Client: The target is the twitching motility protein PilT: MVQILAGEKGVGKTKRLIAMANEASKEAKGCVVFIDDDNSRMYDLHYSVRFVDTPKFIMESPQVFKGFVCGILSQNNDIEKVYIDGLNYIMEKINNSEFTEFICQLNDISKETETDFTMIISRKQEELPSEIHPYIIS

The starting nanobody is: QVQLVESGGGLVQAGGSLRLSCAASGSISSINIFGWYRQAPGKQRDFLAVIFIDGSTVYADSVKGRFTISRDNAKNTAYLQMNSLKVEDTAVYYCAAVLLDYSVRAYWGQGTQVTVSS

Predicted structure:
């Protein structure tokens, strides 16, 4: 399942995403992963949440980021939930059609691997393509 | 612990070709991603290309059709074939690698100078 926390940066979505990851780690039978390009986040995460400090070059394109995520998932079948922040650089470089394709590709990965993705998108809901609105949870 | 060493840089005339190599050594598990970047004096580091462990590739638009990334998994080595070189390709070229594990860390080489003369 893919879920999106949409809205402008600075309105508390990072704190909400961290809270969701921490809650999931208490109930998960498998691994919970938190992906971000800002390693200061790891101090707010429960110790059982696996923090992935993503190198900046991974955040340069949606295709590179997708391949990175697939690499992580192929290494460990126990990953059941992935929480993603730090996508701003990708989002600044792509149009709505490319964004829709990116979300559709993540949804395909989610189904194939039985992994839940929850991610922050720093755009207002009304600025996002209608095709992805069913994934928005805020 | 992984070390990356770039080689193959040097002086070349515009229109020429160079092949860069990036050899990884040390306590190596599987390398998920090799990448090539460059930095011209006074500019930010630019993305060029990445290659994944399965051989799939992503290129920056500025180098599509001129540069080809490849890898040899048995040698833990990546290559960048650069054709039709232009003066604006003059830069220090850096290799990067990411291992296939949870403890994702980027490893960078020290760089190799490429100079394209008119």
């Amino acid at each position: 399942m893919v879920q999106i926390l949409a809205g402008e940066k600075g309105v508390g979505k990072t704190k909400r995403l961290i809270a969701m990851a921490n809650e999931a780690s208490k109930e998960a039978k498998g691994c919970v992963v938190f992906i971000d390009d800002d390693n200061s986040r790891m101090y707010d995460l429960h110790y059982s949440v696996r923090f992935v400090d993503t190198p900046k070059f991974i955040m340069e394109s949606p295709q590179v980021f997708k391949g990175f995520v697939c690499g992580i998932l192929s290494q460990n079948n126990d990953i059941e939930k992935v929480y993603i922040d730090g996508l701003n650089y990708i989002m600044e470089k792509i149009n709505n059609s490319e964004f829709t394709e990116f979300i559709c590709q993540l949804n395909d990965i989610s189904k194939e691997t039985e992994t839940d993705f929850t991610m922050i998108i720093s755009r207002k809901q009304e600025e996002l393509p209608s095709e992805i609105h069913p994934y928005i949870i805020s | 612990q992984v070390q990356l060493v770039e080689s193959g840089g040097g002086l070349v005339q515009a229109g020429g070709s160079l092949r860069l190599s990036c050899a990884a050594s040390g306590s190596i598990s599987s390398i998920n991603i090799f990448g090539w970047y460059r930095q011209a004096p006074g500019k930010q580091r630019d993305f060029l290309a990445v290659i994944f462990i399965d051989g799939s590739t992503v290129y920056a638009d500025s180098v599509k059709g001129r540069f080809t990334i490849s890898r040899d998994n048995a040698k833990n080595t990546a290559y960048l074939q650069m054709n039709s070189l232009k003066v604006e390709d003059t830069a220090v070229y850096y290799c990067a690698a990411v291992l296939l594990d949870y403890s994702v860390r980027a490893y960078w080489g020290q760089g190799t100078q490429v100079t394209v003369s008119s």

Consultant: All structures and outcomes here come from computer prediction, and real binding may differ.

Client: Numbering straight along each chain, the first round is S30N in the binder's CDR1. What happens?

Consultant: It is predicted to be very helpful and becomes the current lead. The starting nanobody cannot be placed reliably on PilT, so there are no earlier contacts to compare. N30 has no consistent partner on the target at this stage, which leaves the gain unexplained.

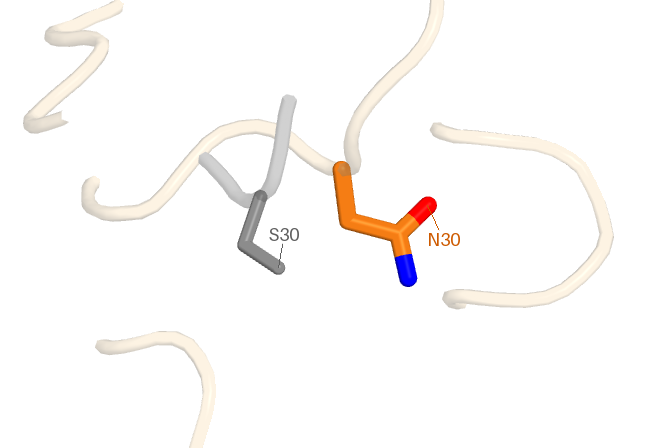
The binder's S30N replacement, with the old side chain gray and the new one orange; target residues, blue in close-ups, are too distant to appear here. Throughout, dashed lines are the polar contacts of just the one model drawn; the text follows the consensus of the predictions, so the two can differ.

Client: What about V104A in CDR3?

Consultant: It is expected to hurt, so valine stays. V104 rests against the target's P55 and F68, while alanine reaches only F68. Nearby, binder L100 trades target F68 for Q75, and binder Y102 gains contact with target V52 and a hydrogen bond to target N76. These shifts apparently fail to repay the lost hydrophobic packing.

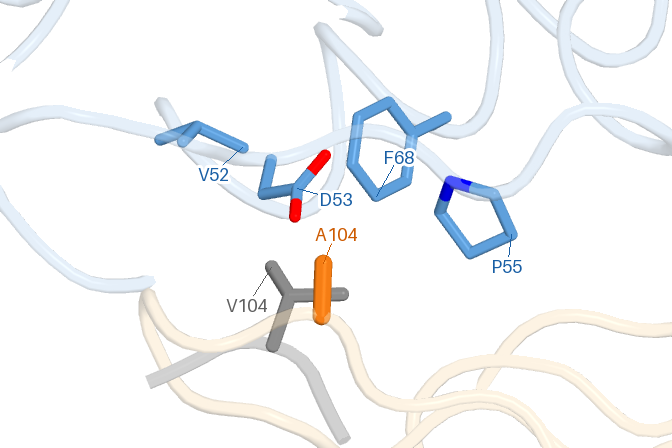
V104A beside the target's V52, D53, P55 and F68.

Client: And A106W, in the same loop?

Consultant: It comes out ahead in the prediction and joins the current lead. Alanine touches the target's P55 and F57; tryptophan keeps both and extends to D53. Its broad ring probably covers this patch more fully, although binder V104 loses touch with P55.

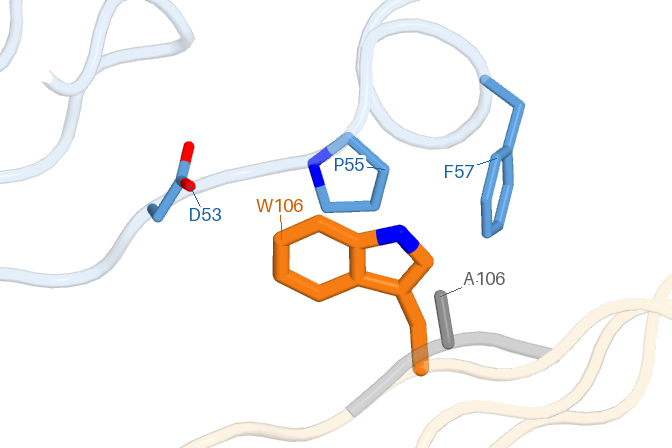
A106W with the target's D53, P55 and F57.

Client: How do A96H, V98A, L100T and D101Q fare together in CDR3?

Consultant: They are predicted to be very harmful and are dropped. In the current lead, A96 meets target F57, V98 meets target F57 and I58, and L100 meets target F68 and G71, while D101 has a backbone hydrogen bond to target R50. The variant has no dependable placement. Shrinking nonpolar side chains or making them polar may be the cause, but no single replacement can be blamed.

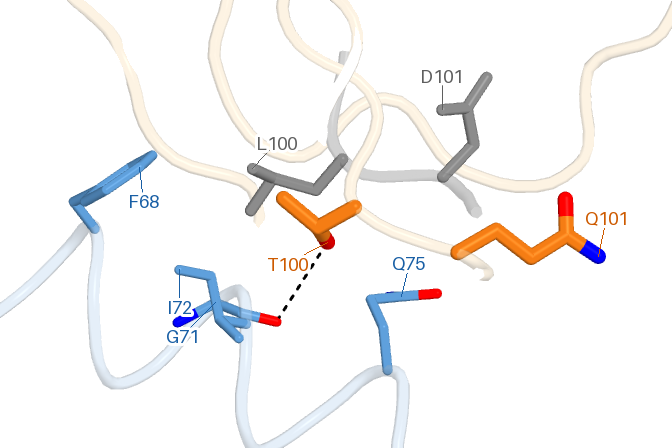
L100T and D101Q, shown with the target's F68, G71, I72 and Q75.

Client: What of I33D in CDR1, with A96L, L100I and Y102I in CDR3?

Consultant: The modelled interaction gets much weaker, and the current lead stands. Beforehand, I33 and L100 share target F68, L100 also touches target G71, A96 sits against target F57, and Y102 makes a backbone hydrogen bond to target R50. Afterwards, no convincing arrangement emerges. A charge beside F68 or crowding at F57 could be responsible, though the effects cannot be separated.

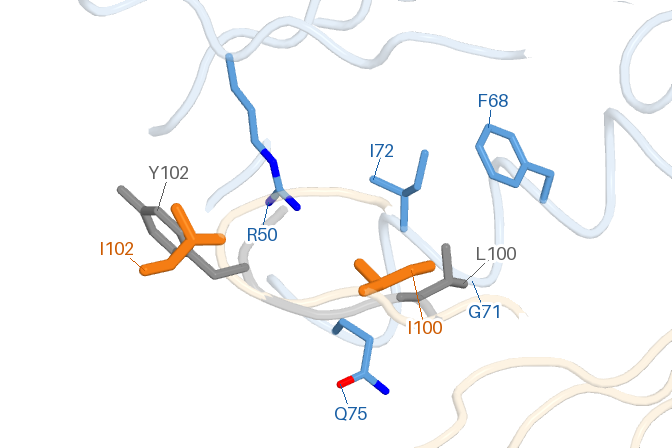
L100I and Y102I with target residues including R50, F68 and I72.

Client: Next is a round across all three loops: N32I, V50I, L100V and Y102E.

Consultant: This set is expected to help, and all four are carried forward. N32 only grazes target Q75, whereas I32 lies against both G71 and Q75. I50 keeps valine's contact with target V64. Position 100 moves from the target's F68 and G71 to I72 and Q75, and E102 merely brushes target R50, without the earlier backbone hydrogen bond.

Elsewhere, binder V98 exchanges target I58 for F68, binder V104 gains target I72, and binder F47 loses target V64. Better nonpolar coverage of the target's helix plausibly explains the gain, but the credit belongs to the group.

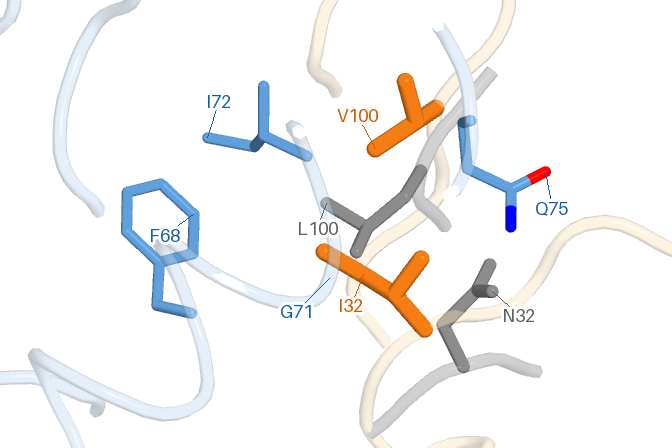
L100V and N32I alongside the target's F68, G71, I72 and Q75.

Client: What does F52L do in CDR2?

Consultant: It comes out behind in the prediction and is not kept. The binder's F52 spans V64 and G67 on the target's helix, while leucine retains only G67. Glycine has no side chain, so it may leave a shallow spot that suits a flat ring. Other contacts also shuffle: binder I32 swaps target Q75 for F68, binder V98 swaps target F57 for P55, and binder I33 gains target I58.

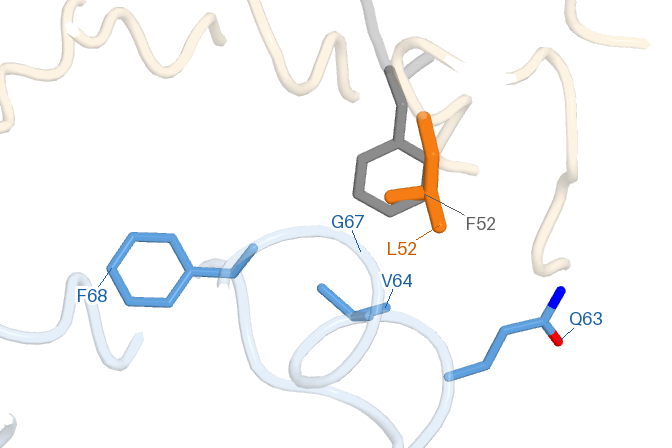
F52L near the target's Q63, V64, G67 and F68.

Client: And F52T at that position?

Consultant: It is expected to hurt badly, so phenylalanine remains. Threonine likewise holds target G67 and loses V64, while the binder's framework F47 shifts from target E60 to V64. Being smaller and more polar than leucine, threonine is probably an even poorer substitute for the ring.

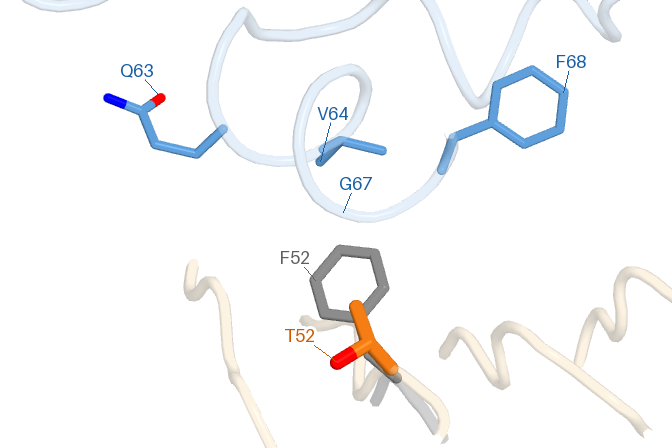
F52T with the target's Q63, V64, G67 and F68.

Client: How about its neighbour, with I53V?

Consultant: That is predicted to be harmful and is set aside. The binder's I53 just skims the target's S74 and Q75, and the shorter valine makes no lasting contact. The extra reach may matter, though such light contacts are thin evidence.

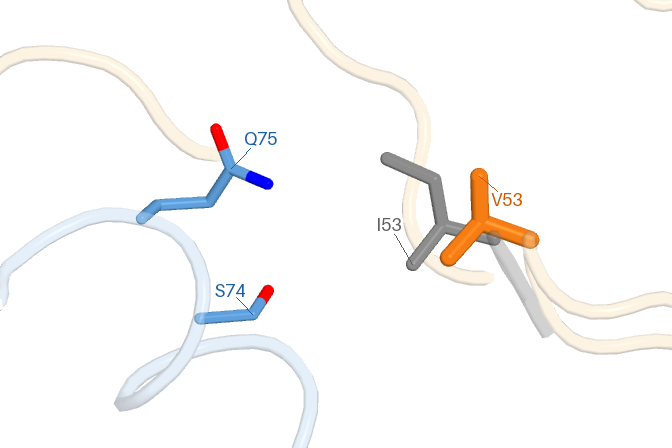
I53V and the target's S74 and Q75.

Client: What happens with I32W, F52L, V100N and V104A combined?

Consultant: They come out far behind in the prediction, and none is kept. In the current lead, these positions line the target's helix: I32 at G71 and Q75, F52 at V64 and G67, V100 at I72 and Q75, and V104 at F68 and I72. The variant cannot be positioned with confidence. F52L and V104A are each unfavorable alone in earlier rounds, and a bulky tryptophan or polar asparagine may add to the cost.

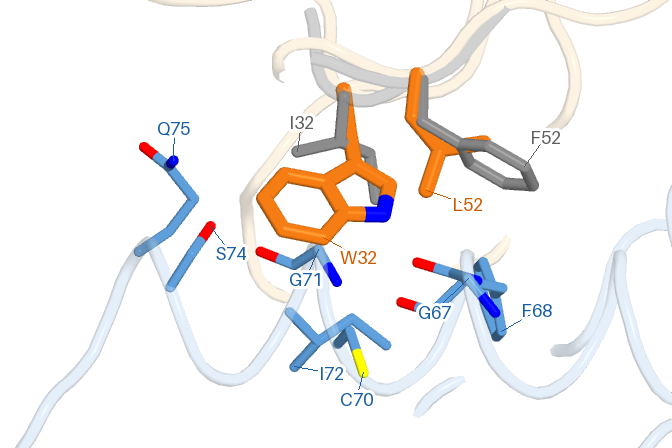
I32W and F52L overlaid on the current lead's pose, with target residues including G67, G71 and Q75.

Client: What about W106H in CDR3?

Consultant: It is predicted to be harmless but no real improvement, so the current lead keeps tryptophan. Histidine preserves the contacts with target P55 and F57 and gives up D53. This suggests that a smaller ring suffices, and that reaching D53 is not the main reason tryptophan outdoes alanine.

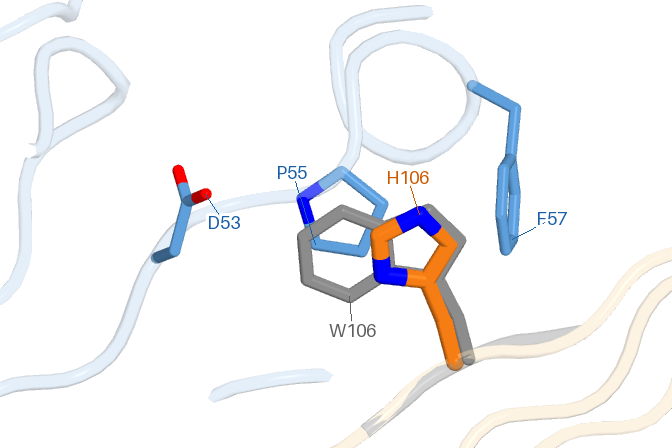
W106H beside the target's D53, P55 and F57.

Client: And I33E in CDR1, together with F52I, I53V and T57S in CDR2?

Consultant: The modelled interaction gets far weaker, and the set is discarded. Originally I33 touches target F68 and F52 covers target V64 and G67, while I53 skims target S74 and Q75 and T57 skims target Q63. The variant's placement is too uncertain to read contacts from. As in the round containing I33D, a charge replaces a nonpolar partner of F68, but losing the binder's F52 ring could matter just as much.

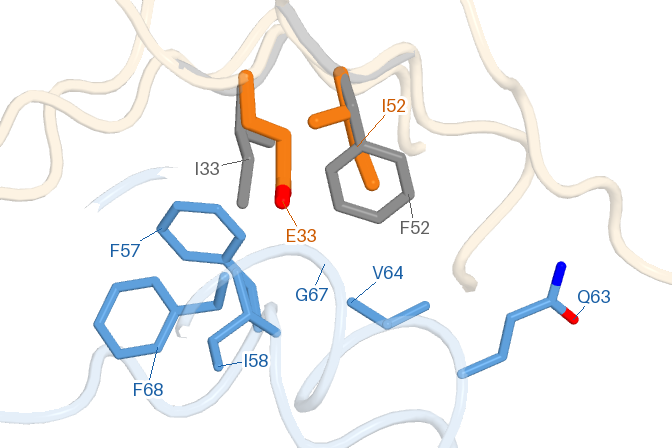
F52I and I33E superimposed on the current lead's pose, with target residues including V64, G67 and F68.

Client: Back at position 30 in CDR1, what does N30L do?

Consultant: It is predicted to be very harmful, so asparagine stays. In the current lead, N30 now rests against target Q75. Leucine hardly reaches that residue, and binder I32 loses it too. The small polar amide may suit the glutamine or support the loop's shape; the latter would also fit its earlier benefit without a steady contact.

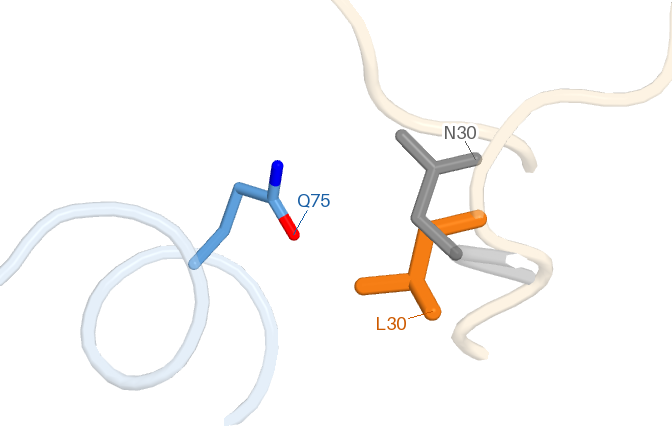
N30L with the target's Q75.

Client: How does V100A fare in CDR3?

Consultant: It comes out about level in the prediction, and valine is retained. V100 contacts the target's I72 and Q75, whereas alanine only brushes Q75. The loss may be tolerable because binder V104 also covers I72, and binder N30 and I32 cover Q75.

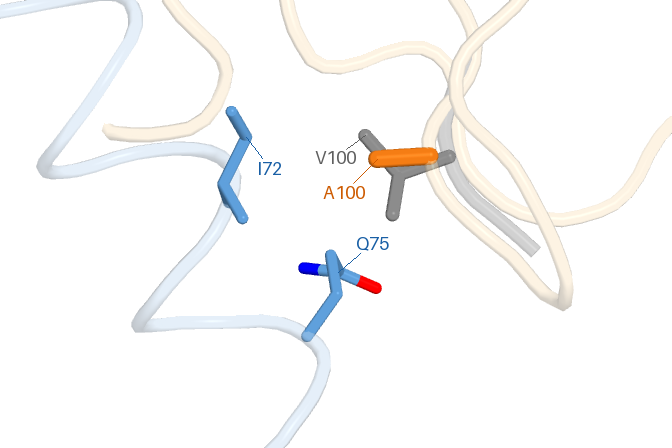
V100A near the target's I72 and Q75.

Client: What about F52N and V58S in CDR2, plus E102S and W106L in CDR3?

Consultant: Together they are expected to hurt greatly and are not adopted. N52 keeps target G67 but loses V64. Binder V58 lies against target Q63 and V64, while serine just grazes Q63. Position 102 skims target R50 either way, and L106 keeps target F57 but loses D53 and P55.

The binder also loses Y37's hydrogen bond to the target F57 backbone, A96's contact with that residue, and F47's contact with target E60. Thinner packing on two patches at once is a likely cause, though no replacement is isolated.

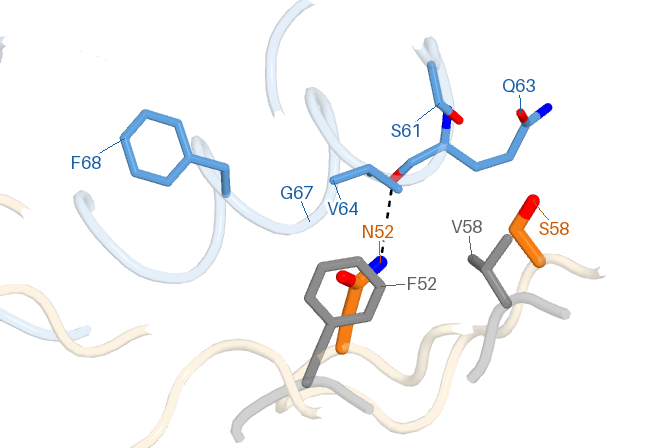
F52N and V58S with target residues including Q63, V64 and G67.

Client: Which design is best overall?

Consultant: The one carrying S30N, N32I, V50I, L100V, Y102E and A106W. It comes out far ahead of the start in the prediction, with a confidently modelled interface.

Its sequence is: QVQLVESGGGLVQAGGSLRLSCAASGSISNIIIFGWYRQAPGKQRDFLAIIFIDGSTVYADSVKGRFTISRDNAKNTAYLQMNSLKVEDTAVYYCAAVLVDESVRWYWGQGTQVTVSS

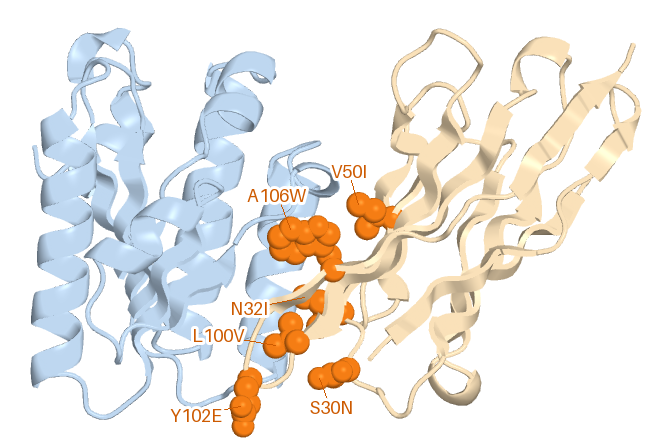
The whole final complex, with the target pale blue, the binder pale orange and side chains that differ from the start as orange spheres.

Client: So what does this target want from a binder?

Consultant: The predictions favor a largely nonpolar surface over two neighbouring patches. Around target F57, the binder supplies A96, V98 and W106, with framework W108 and Y37, which also hydrogen-bonds to the F57 backbone. Position 106 does best with a ring, either tryptophan or histidine.

Along the target's helix from Q63 to Q75, the favored binder residues are aromatic F52 over V64 and G67, and aliphatic side chains at 32, 33, 50, 58 and 104. Single replacements support the binder's F52, V104 and I53, as well as polar N30; the other aliphatic choices rest on contacts and grouped changes. Position 100 tolerates alanine as well as valine.

The predictions argue against leucine or threonine at binder position 52, shortening 53 or 104, and serine or leucine at 30. Acidic residues at 33 and larger ones at 96 also look risky, though that evidence comes only from combined replacements.